The target surface covered by this binder consists mostly of β-strands rich in leucine, alanine and threonine, bordered by loops and a few helical residues. It belongs to an iron complex transport system ATP-binding protein from Actinomycetes. The binder is a 66-residue miniprotein with three helices and one strand.

Target sequence: MRLPSLCPLNLIDEPTTGLDVAAREQLLETIDALSVRSPELSTLLVTHHLEEIPETTTHAALISDGRLTAAGPIVEVLTSEQVSAAFDHPIEVGFADRRWSARAVRAGAAPRTTGAGRIAVALG

Starting binder sequence: QPPPFRSAKELLEAVKNNPEVFRIWKAEFLRLMEEAKRGPGPIGIISPSEEDAKDFAEAIRYILAA

Predicted structure:
């Protein structure tokens, strides 16, 4: 009831910090179940790890330099392009096995000239 | 149009000290939550660093707890 208006709010800040893998998965499942059982509850989860984002999440916002650089439906926000821009680093975003992920592109080789000539990506 | 801040820490201080910044950001979060009403799921707010995420979460807590 700490919303100044009409809906109860659950603010979760970096919820899996310090948890082992089993406990992290259990917590995320609990958050998902809460979303289903209590649809009137607004849940805002703040994290710097995409793997902490519960499967039921519907909307996302990217924050960089104290600004919302992108906001909206999660599938439109959590893209490699948008996340790379917000993190100021090449990031590949994925969703598999009910889990979002972010992996830095291997930056040890400078971005190969593939930026302009990406044609070589699959020509192996 | 809210002015951009250089960090979540600057935003946190601004929402505490400037009622107009507080009002603008509160409206922005309420708008995002309204758009999310179509599904009961969480809204994920992603920051590029742990320190920035912590400061931003504190700003949200301040805005929405008041």
């Amino acid at each position: 009831m700490r919303l100044p208006s009409l809906c109860p709010l659950n603010l979760i800040d970096e919820p899996t910090t310090g948890l082992d893998v089993a406990a992290r998965e259990q917590l995320l499942e609990t958050i998902d179940a809460l979303s289903v059982r209590s649809p009137e509850l607004s849940t805002l989860l703040v994290t710097h790890h995409l793997e902490e984002i519960p499967e039921t999440t519907t909307h996302a916002a990217l924050i960089s330099d104290g600004r919302l650089t992108a906001a909206g439906p999660i599938v439109e926000v959590l893209t490699s392009e948008q996340v790379s821009a917000a993190f100021d680093h090449p990031i590949e975003v994925g969703f598999a096995d009910r889990r979002w992920s972010a992996r830095a592109v291997r930056a040890g080789a400078a971005p190969r000239t593939t930026g302009a000539g990406r044609i070589a990506v699959a020509l192996g | 149009q809210p002015p951009p801040f250089r960090s979540a820490k600057e935003l946190l201080e601004a929402v505490k000290n400037n009622p107009e910044v507080f009002r603008i950001w509160k409206a922005e979060f309420l708008r995002l939550m309204e758009e999310a009403k179509r599904g009961p799921g969480p809204i994920g707010i992603i920051s590029p660093s742990e320190e920035d995420a912590k400061d931003f979460a504190e700003a949200i807590r301040y805005i929405l707890a008041a």

Each variant below is made from the best design so far, called the template, and ranked against it. All structures and outcomes are computed predictions, and none has been confirmed by experiment.

## Variant 1: F56N

F56N, in the binder's third helix, is predicted to strengthen binding greatly. The starting design has no reliable placement on the target, so there are no earlier contacts to compare. In the variant, Asn56 lies against target Ile63 and forms a hydrogen bond to its backbone. A small amide may suit this exposed piece of main chain better than a bulky ring with no polar group. F56N is carried forward as the template.

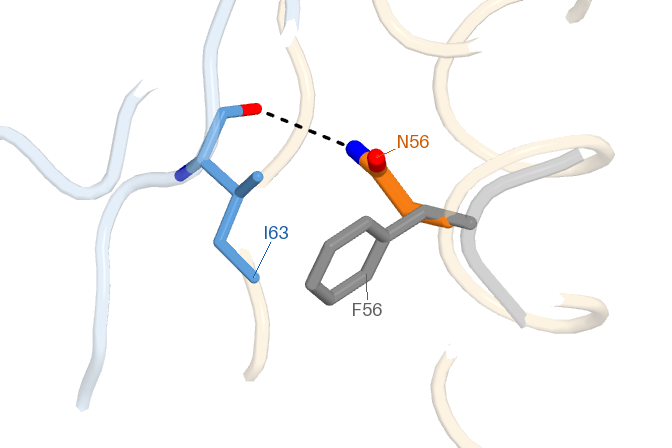
F56N beside target Ile63, with the old side chain in gray, the new one in orange and the target residue in blue. Each close-up shows one of several predicted models, with close polar atoms joined by dashes; the description keeps to bonds found in a majority of the models.

## Variant 2: I43Q+I45M

With I43Q+I45M in its strand, the binder is predicted to bind far more weakly. In the template, Ile43 forms backbone hydrogen bonds with target Thr43 and Leu45 and rests against target Leu44 and His59. Binder Ile45 continues the pairing with target Leu45 and Thr47 while covering target Leu44, Val46 and Ile63. The variant cannot be placed with confidence. Removing two hydrophobic, β-branched residues, a type that favors strands, probably harms both pairing and packing, although the two effects cannot be separated.

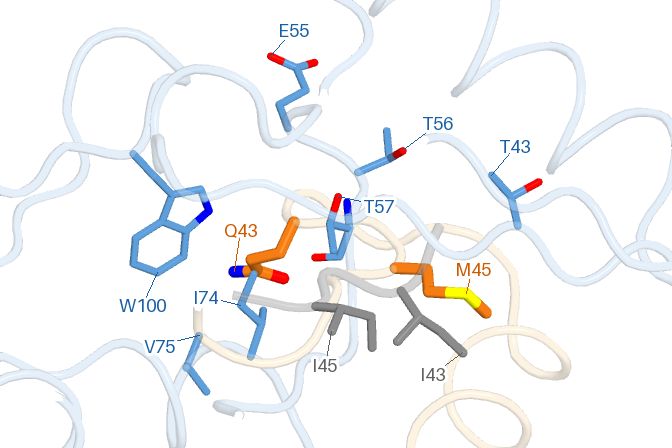
I43Q+I45M laid onto the template's pose, with target residues including Thr43, Glu55, Thr56 and Thr57.

## Variant 3: I43H

The single strand mutation I43H is expected to reduce affinity sharply. The template's packing against target Leu44 and His59 gives way to a model with no dependable binding mode. Histidine is flat, polar and unbranched at its β-carbon, so it is probably a poor substitute for isoleucine in a hydrophobic stretch of paired strand.

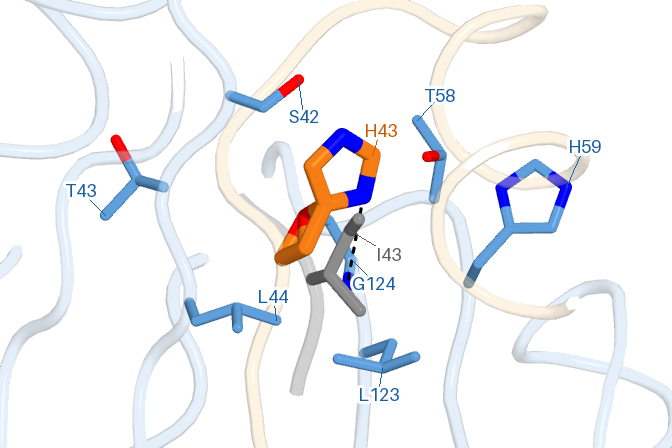
I43H with nearby target residues, including Thr43, Leu44 and His59.

## Variant 4: I46N

I46N, further along the strand, is predicted to weaken binding severely. Binder Ile46 pairs its backbone with target Ala61 and Ile63, and its side chain sits among target Leu50, Ile53, Leu62 and Phe87. With asparagine, no convincing complex emerges. These nonpolar side chains offer an amide no hydrogen-bond partners, so burying it would likely cost hydration with little in return.

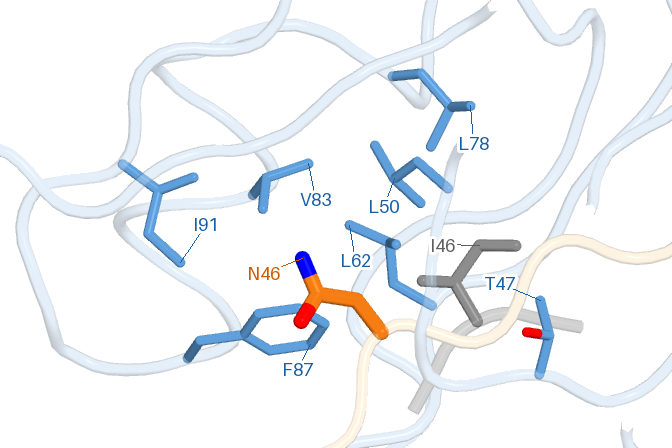
I46N superimposed on the template's pose, near target Leu50, Leu62 and Phe87.

## Variant 5: L11Q+I43M

L11Q+I43M alters the first helix and the strand, and is expected to reduce affinity greatly. Both new residues keep the old contacts: Gln11 touches target Gly66, and Met43 retains the strand pairing and the packing against target Leu44 and His59. Elsewhere, binder Phe5 and Arg6 engage target Asp65, while binder Trp25 and Phe29 lose contact with target Arg67 and Ile63, respectively. These shifts do not readily explain so large a loss, and neither mutation can be blamed alone.

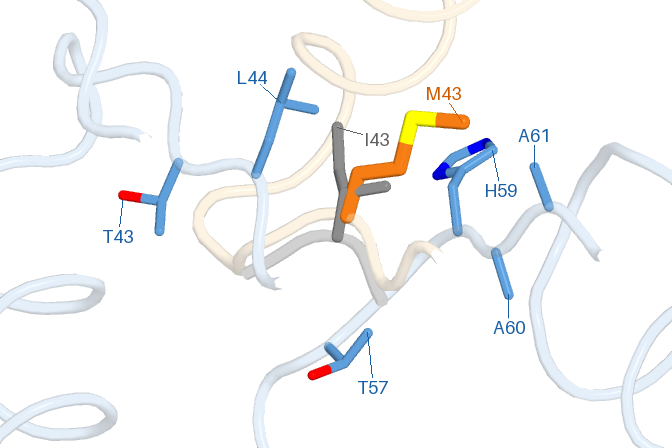
I43M among target residues including Thr43, Leu44 and His59.

## Variant 6: A8L+P42F

The A8L+P42F variant is predicted to bind much more weakly. In the template, Ala8 of the first helix only grazes target Asp65 and Gly66, while Pro42, at the start of the strand, fits against target Thr43, Pro54 and Thr57. The variant has no well-defined position on the target. Both mutations add bulk, so crowding at either site is a plausible cause.

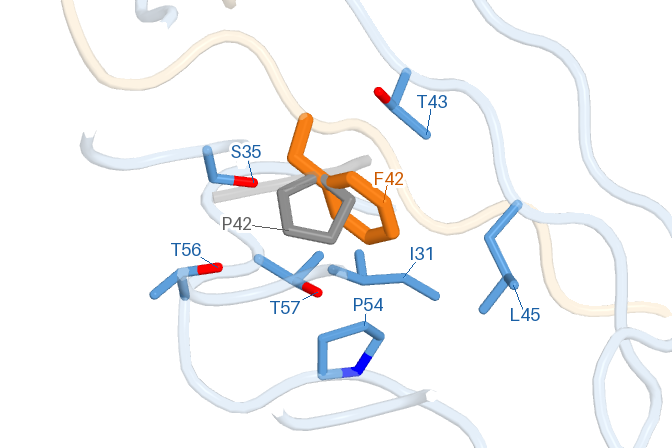
P42F with target residues including Thr43, Pro54 and Thr57.

## Variant 7: S47Q+S49R

S47Q+S49R, at the end of the strand and in the following loop, is predicted to weaken binding. Gln47 keeps serine's backbone bond to target Thr47, and adds a hydrogen bond to target Glu14 and packing against target Val46 and Ile63. Arg49 trades a faint contact with target His48 for a salt bridge to target Asp65. However, binder Pro42 and Ile43 lose their contacts with target Thr57 and His59, respectively. The new interactions may not repay that disturbance and the cost of ordering two long side chains.

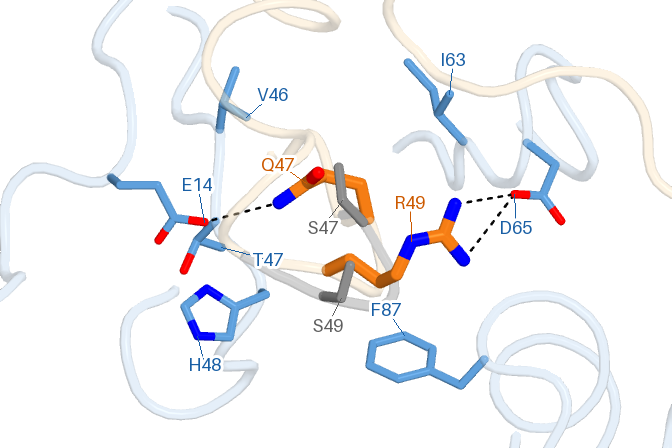
S47Q+S49R with target residues including Glu14, Val46, Ile63 and Asp65.

## Variant 8: L11V

Shortening a side chain in the first helix with L11V is expected to reduce affinity. Valine touches target Gly66 just as leucine does, but contacts along the binder's second helix change. Its Trp25 loses target Arg67, and its Phe29 exchanges target Ile63 for target Leu44 and Leu68. Leucine may support the helices best, being more helix-favoring than valine and more hydrophobic than glutamine.

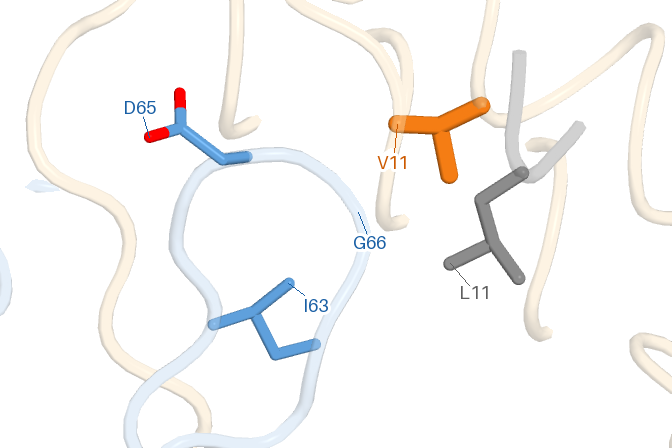
L11V near target Ile63, Asp65 and Gly66.

## Variant 9: I43W

I43W places a large aromatic residue in the strand and is predicted to weaken binding drastically. Isoleucine's fit against target Leu44 and His59 is replaced by an uncertain docking arrangement. Hydrophobicity alone thus appears insufficient. Together with the histidine variant and the double mutants containing glutamine or methionine, this suggests that position 43 needs a compact, β-branched shape.

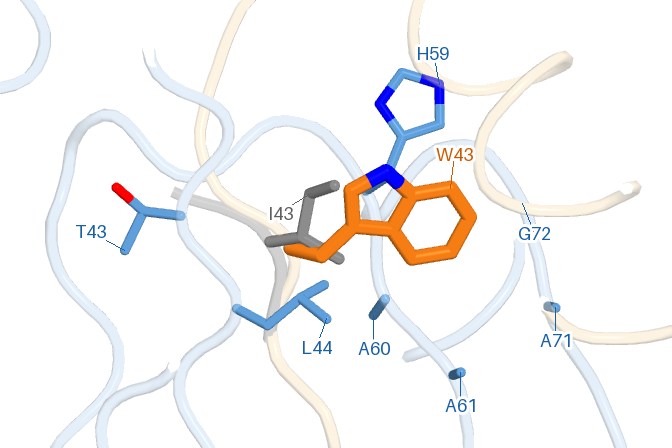
I43W with target residues including Leu44, His59 and Ala61.

## Variant 10: G39S

G39S, in the loop leading into the strand, is expected to enhance affinity. Gly39 only brushes target Thr58, whereas Ser39 forms a hydrogen bond to it through the binder's backbone. Binder Pro42 also gains a backbone bond with target Thr58, and binder Pro40 shifts from target Val36 to Pro39, although a little packing is lost along the strand. Serine is less flexible than glycine and may hold the loop in a shape suited to pairing. The template now carries F56N+G39S.

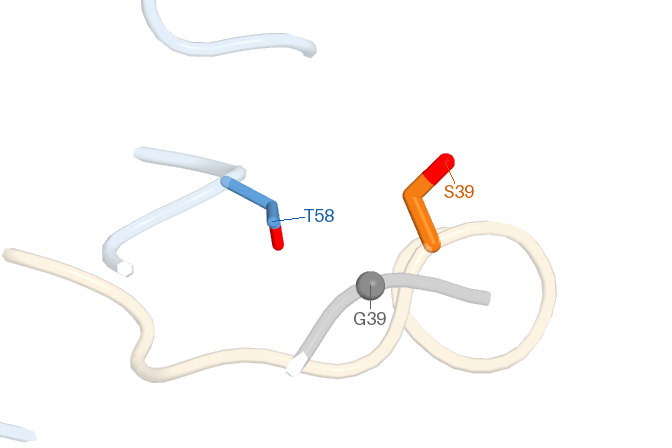
G39S beside target Thr58.

## Variant 11: I46N

On the updated template, I46N is again predicted to weaken binding severely. Here Ile46 contacts target Ile53, Leu62 and Phe87 and pairs with target Ala61 and Ile63, while the asparagine variant lacks a credible placement. The added hydrogen bonds at the other end of the strand apparently cannot compensate for losing this hydrophobic anchor.

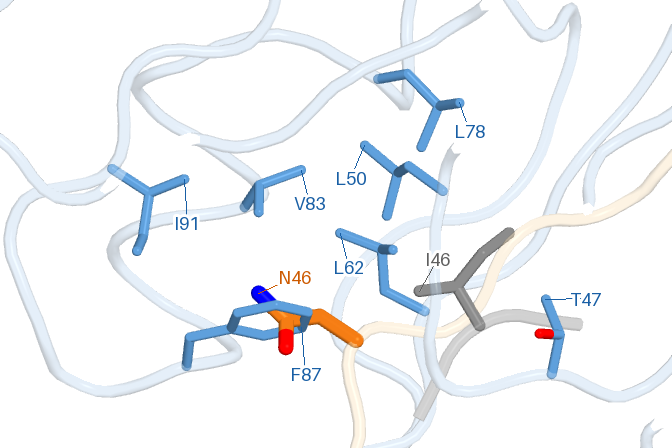
I46N overlaid on the template's pose, with target residues including Leu62, Val83 and Phe87.

## Variant 12: G44Y

With G44Y in the middle of its strand, the binder is predicted to bind more weakly. Gly44 contributes backbone hydrogen bonds to target His59 and Ala61. Tyr44 keeps these, packs against target Leu45, Thr47, Glu52, Ile53, Pro54 and Thr57, and hydrogen-bonds to the backbone of target His49 and Glu52. Meanwhile, binder Ile46 loses its contact with target Ile53. The ring may compete with that anchor for space, which illustrates why extra contacts need not improve an interface.

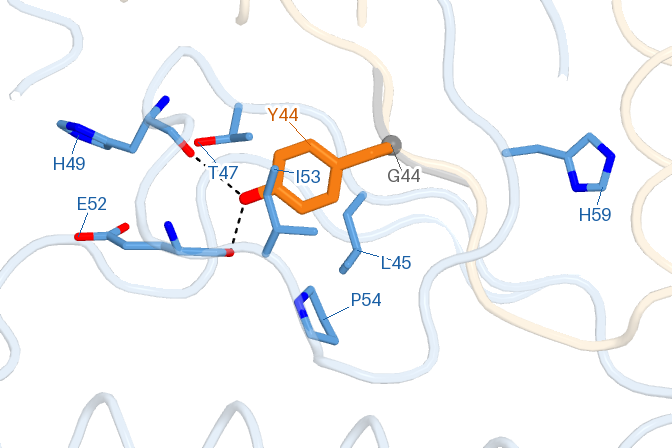
G44Y among target residues including Leu45, His49, Glu52 and Ile53.

## Variant 13: E35D

E35D, in the second helix, leaves predicted affinity essentially unchanged. Glu35 makes only glancing contact with target His59 and Gly72, and Asp35 still skims His59. The charge is preserved at a peripheral site, where side-chain length probably matters little. The template keeps glutamate.

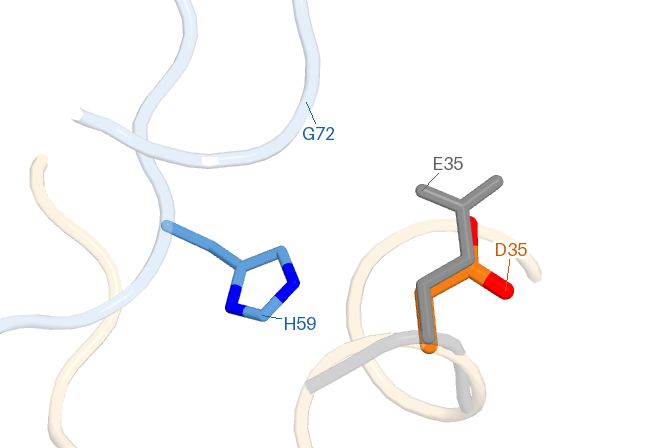
E35D near target His59 and Gly72.

## Variant 14: R61Q

The third-helix variant R61Q is predicted to bind about as tightly as the template. Both side chains lie against target Leu11, and binder Ile45 regains a contact with target Leu44. Packing at position 61 probably uses the methylene groups common to arginine and glutamine, with little need for a positive charge. The mutation is not carried forward.

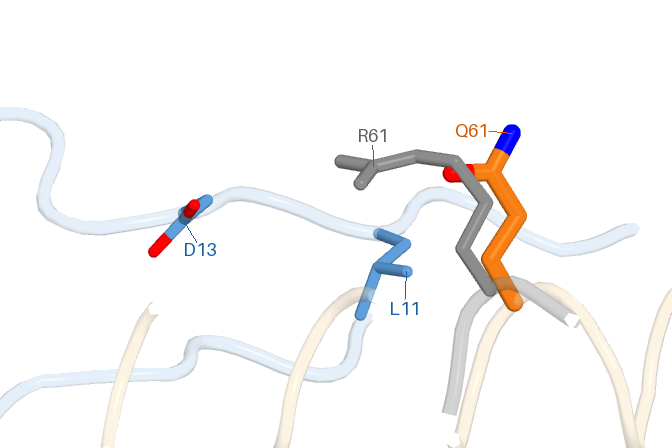
R61Q beside target Leu11 and Asp13.

## Variant 15: M33F+A53G

M33F+A53G, spanning the second and third helices, is expected to reduce affinity. Met33 contacts target Ser42 and Leu44, but Phe33 keeps only Leu44. Ala53 rests against target Glu14, whereas Gly53 scarcely reaches target Asp13, Glu14 and Val46. Binder Ile60 also loses its contact with target Leu11. A rigid ring may fit less well than methionine, and glycine may loosen the helix, but this pair does not distinguish the two explanations.

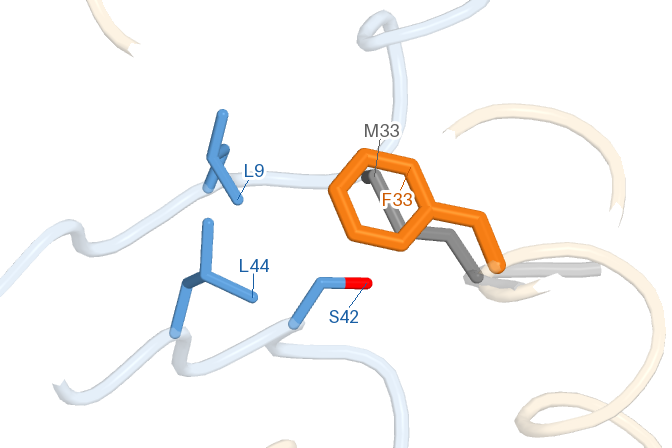
M33F with target Leu9, Ser42 and Leu44.

## Variant 16: K37H

No appreciable change in affinity is expected from K37H, at the end of the second helix. In the template, Lys37 lightly touches target Cys7. His37 packs against target Cys7 and Glu40 and forms a hydrogen bond to target Ser42. Such contacts at the rim may merely replace interactions with water, and the template retains lysine.

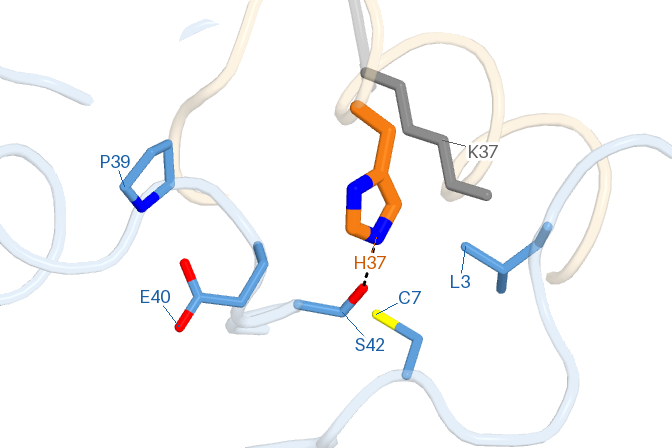
K37H with target residues including Cys7, Glu40 and Ser42.

## Variant 17: F5P+P42V

F5P+P42V, in the N-terminal loop and at the start of the strand, is predicted to strengthen binding. Pro5, like Phe5, makes only marginal contact with target Asp65, Gly66 and Arg67. Val42 keeps proline's packing against target Thr43 and Thr57 and its backbone bond to target Thr58. It gives up packing against target Ser35 and Thr56 but gains a backbone hydrogen bond to Thr56.

Unlike proline, valine has a backbone NH to donate and favors strand geometry. Extended pairing is therefore a plausible explanation, although neither mutation is tested alone. Both join the template.

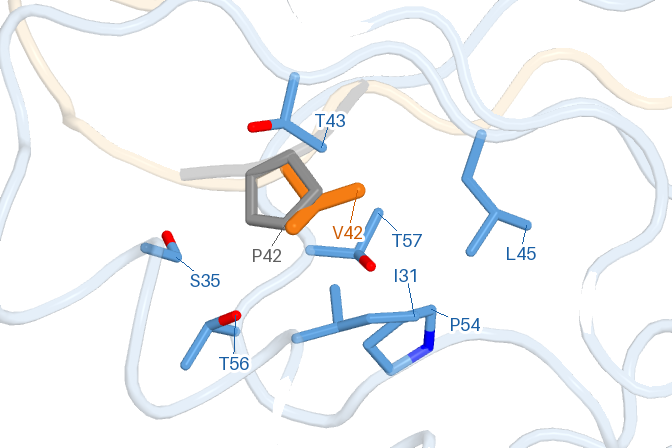
P42V with target residues including Thr43, Thr56 and Thr57.

## Variant 18: F29N

F29N, in the second helix, is expected to reduce affinity greatly. Phe29 has only a slight contact with target Ile63, yet the variant adopts a different pose, in which Asn29 lies against target Leu11. The original contact seems too minor to explain the effect. The ring may instead help to organize the binder's own hydrophobic core.

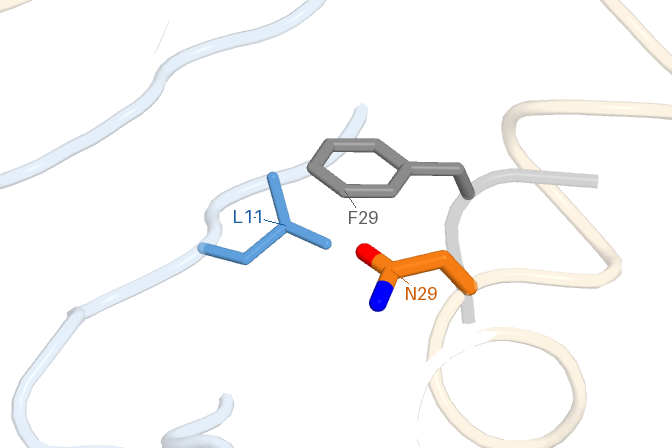
F29N near target Leu11, with the template laid onto the variant's pose.

## Variant 19: R6L

The R6L variant, altered in the N-terminal loop, is predicted to bind far more weakly. Arg6 just reaches target Asp65 and Gly66, and with leucine the binder has no reliable placement. A positive charge near that aspartate may help, but the template's contacts do not account for a loss of this size.

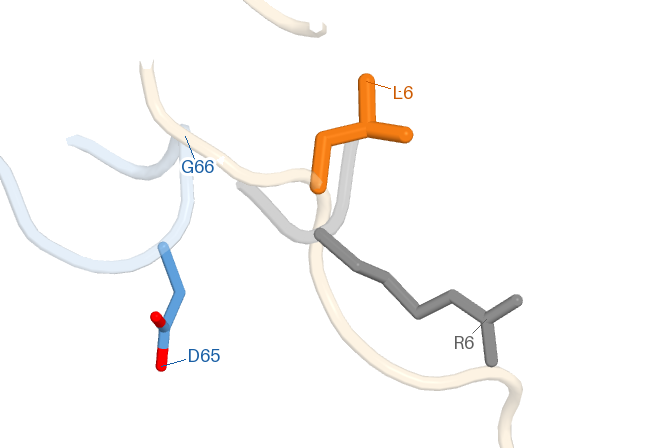
R6L laid onto the template's pose, beside target Asp65 and Gly66.

## The resulting design

The best design in the series carries F5P+G39S+P42V+F56N. It has a confidently modelled interface and is predicted to bind far more tightly than the starting design.

Final binder sequence: QPPPPRSAKELLEAVKNNPEVFRIWKAEFLRLMEEAKRSPGVIGIISPSEEDAKDNAEAIRYILAA

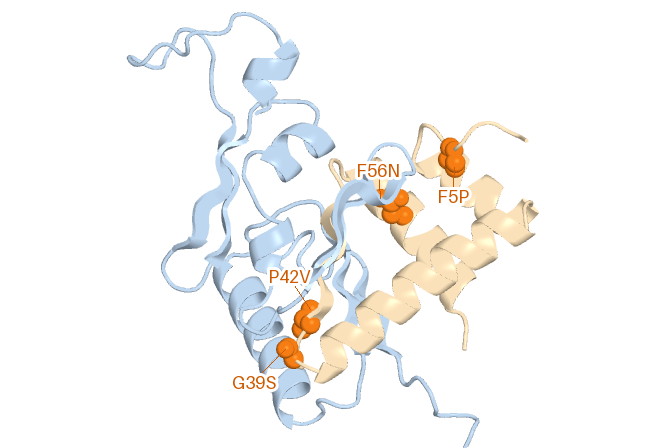
The whole final complex, with the target in pale blue, the binder in pale orange and the side chains that differ from the start as orange spheres.

## What the target favors

The predictions favor a binder whose strand, residues 42 to 47, pairs with the target on both sides: along target Thr43 to Thr47 on one edge, and target Thr56 to Ile63 on the other. Its preferred side chains are mainly hydrophobic and β-branched. Binder Ile43 and Ile45 together cover target Leu44, Val46, His59 and Ile63, while binder Ile46 sits against target Ile53, Leu62 and Phe87. Single mutations make the evidence strongest for positions 43 and 46. Glycine is preferred to tyrosine at position 44, and serine at 39 helps the entry to the strand, as valine at 42 probably does.

In the binder's helices, asparagine is strongly preferred to phenylalanine at position 56. In the final model it still packs against target Ile63 but lacks the earlier hydrogen bond, so its smaller size may matter as much as its polarity. Binder Arg6, Leu11 and Phe29 are worth keeping despite their modest contacts, whereas positions 35, 37 and 61 tolerate the substitutions tried.

The predictions argue against polar residues at the strand's hydrophobic anchors, aromatic bulk within the strand, and long side chains at its end that gain local contacts while existing packing is lost.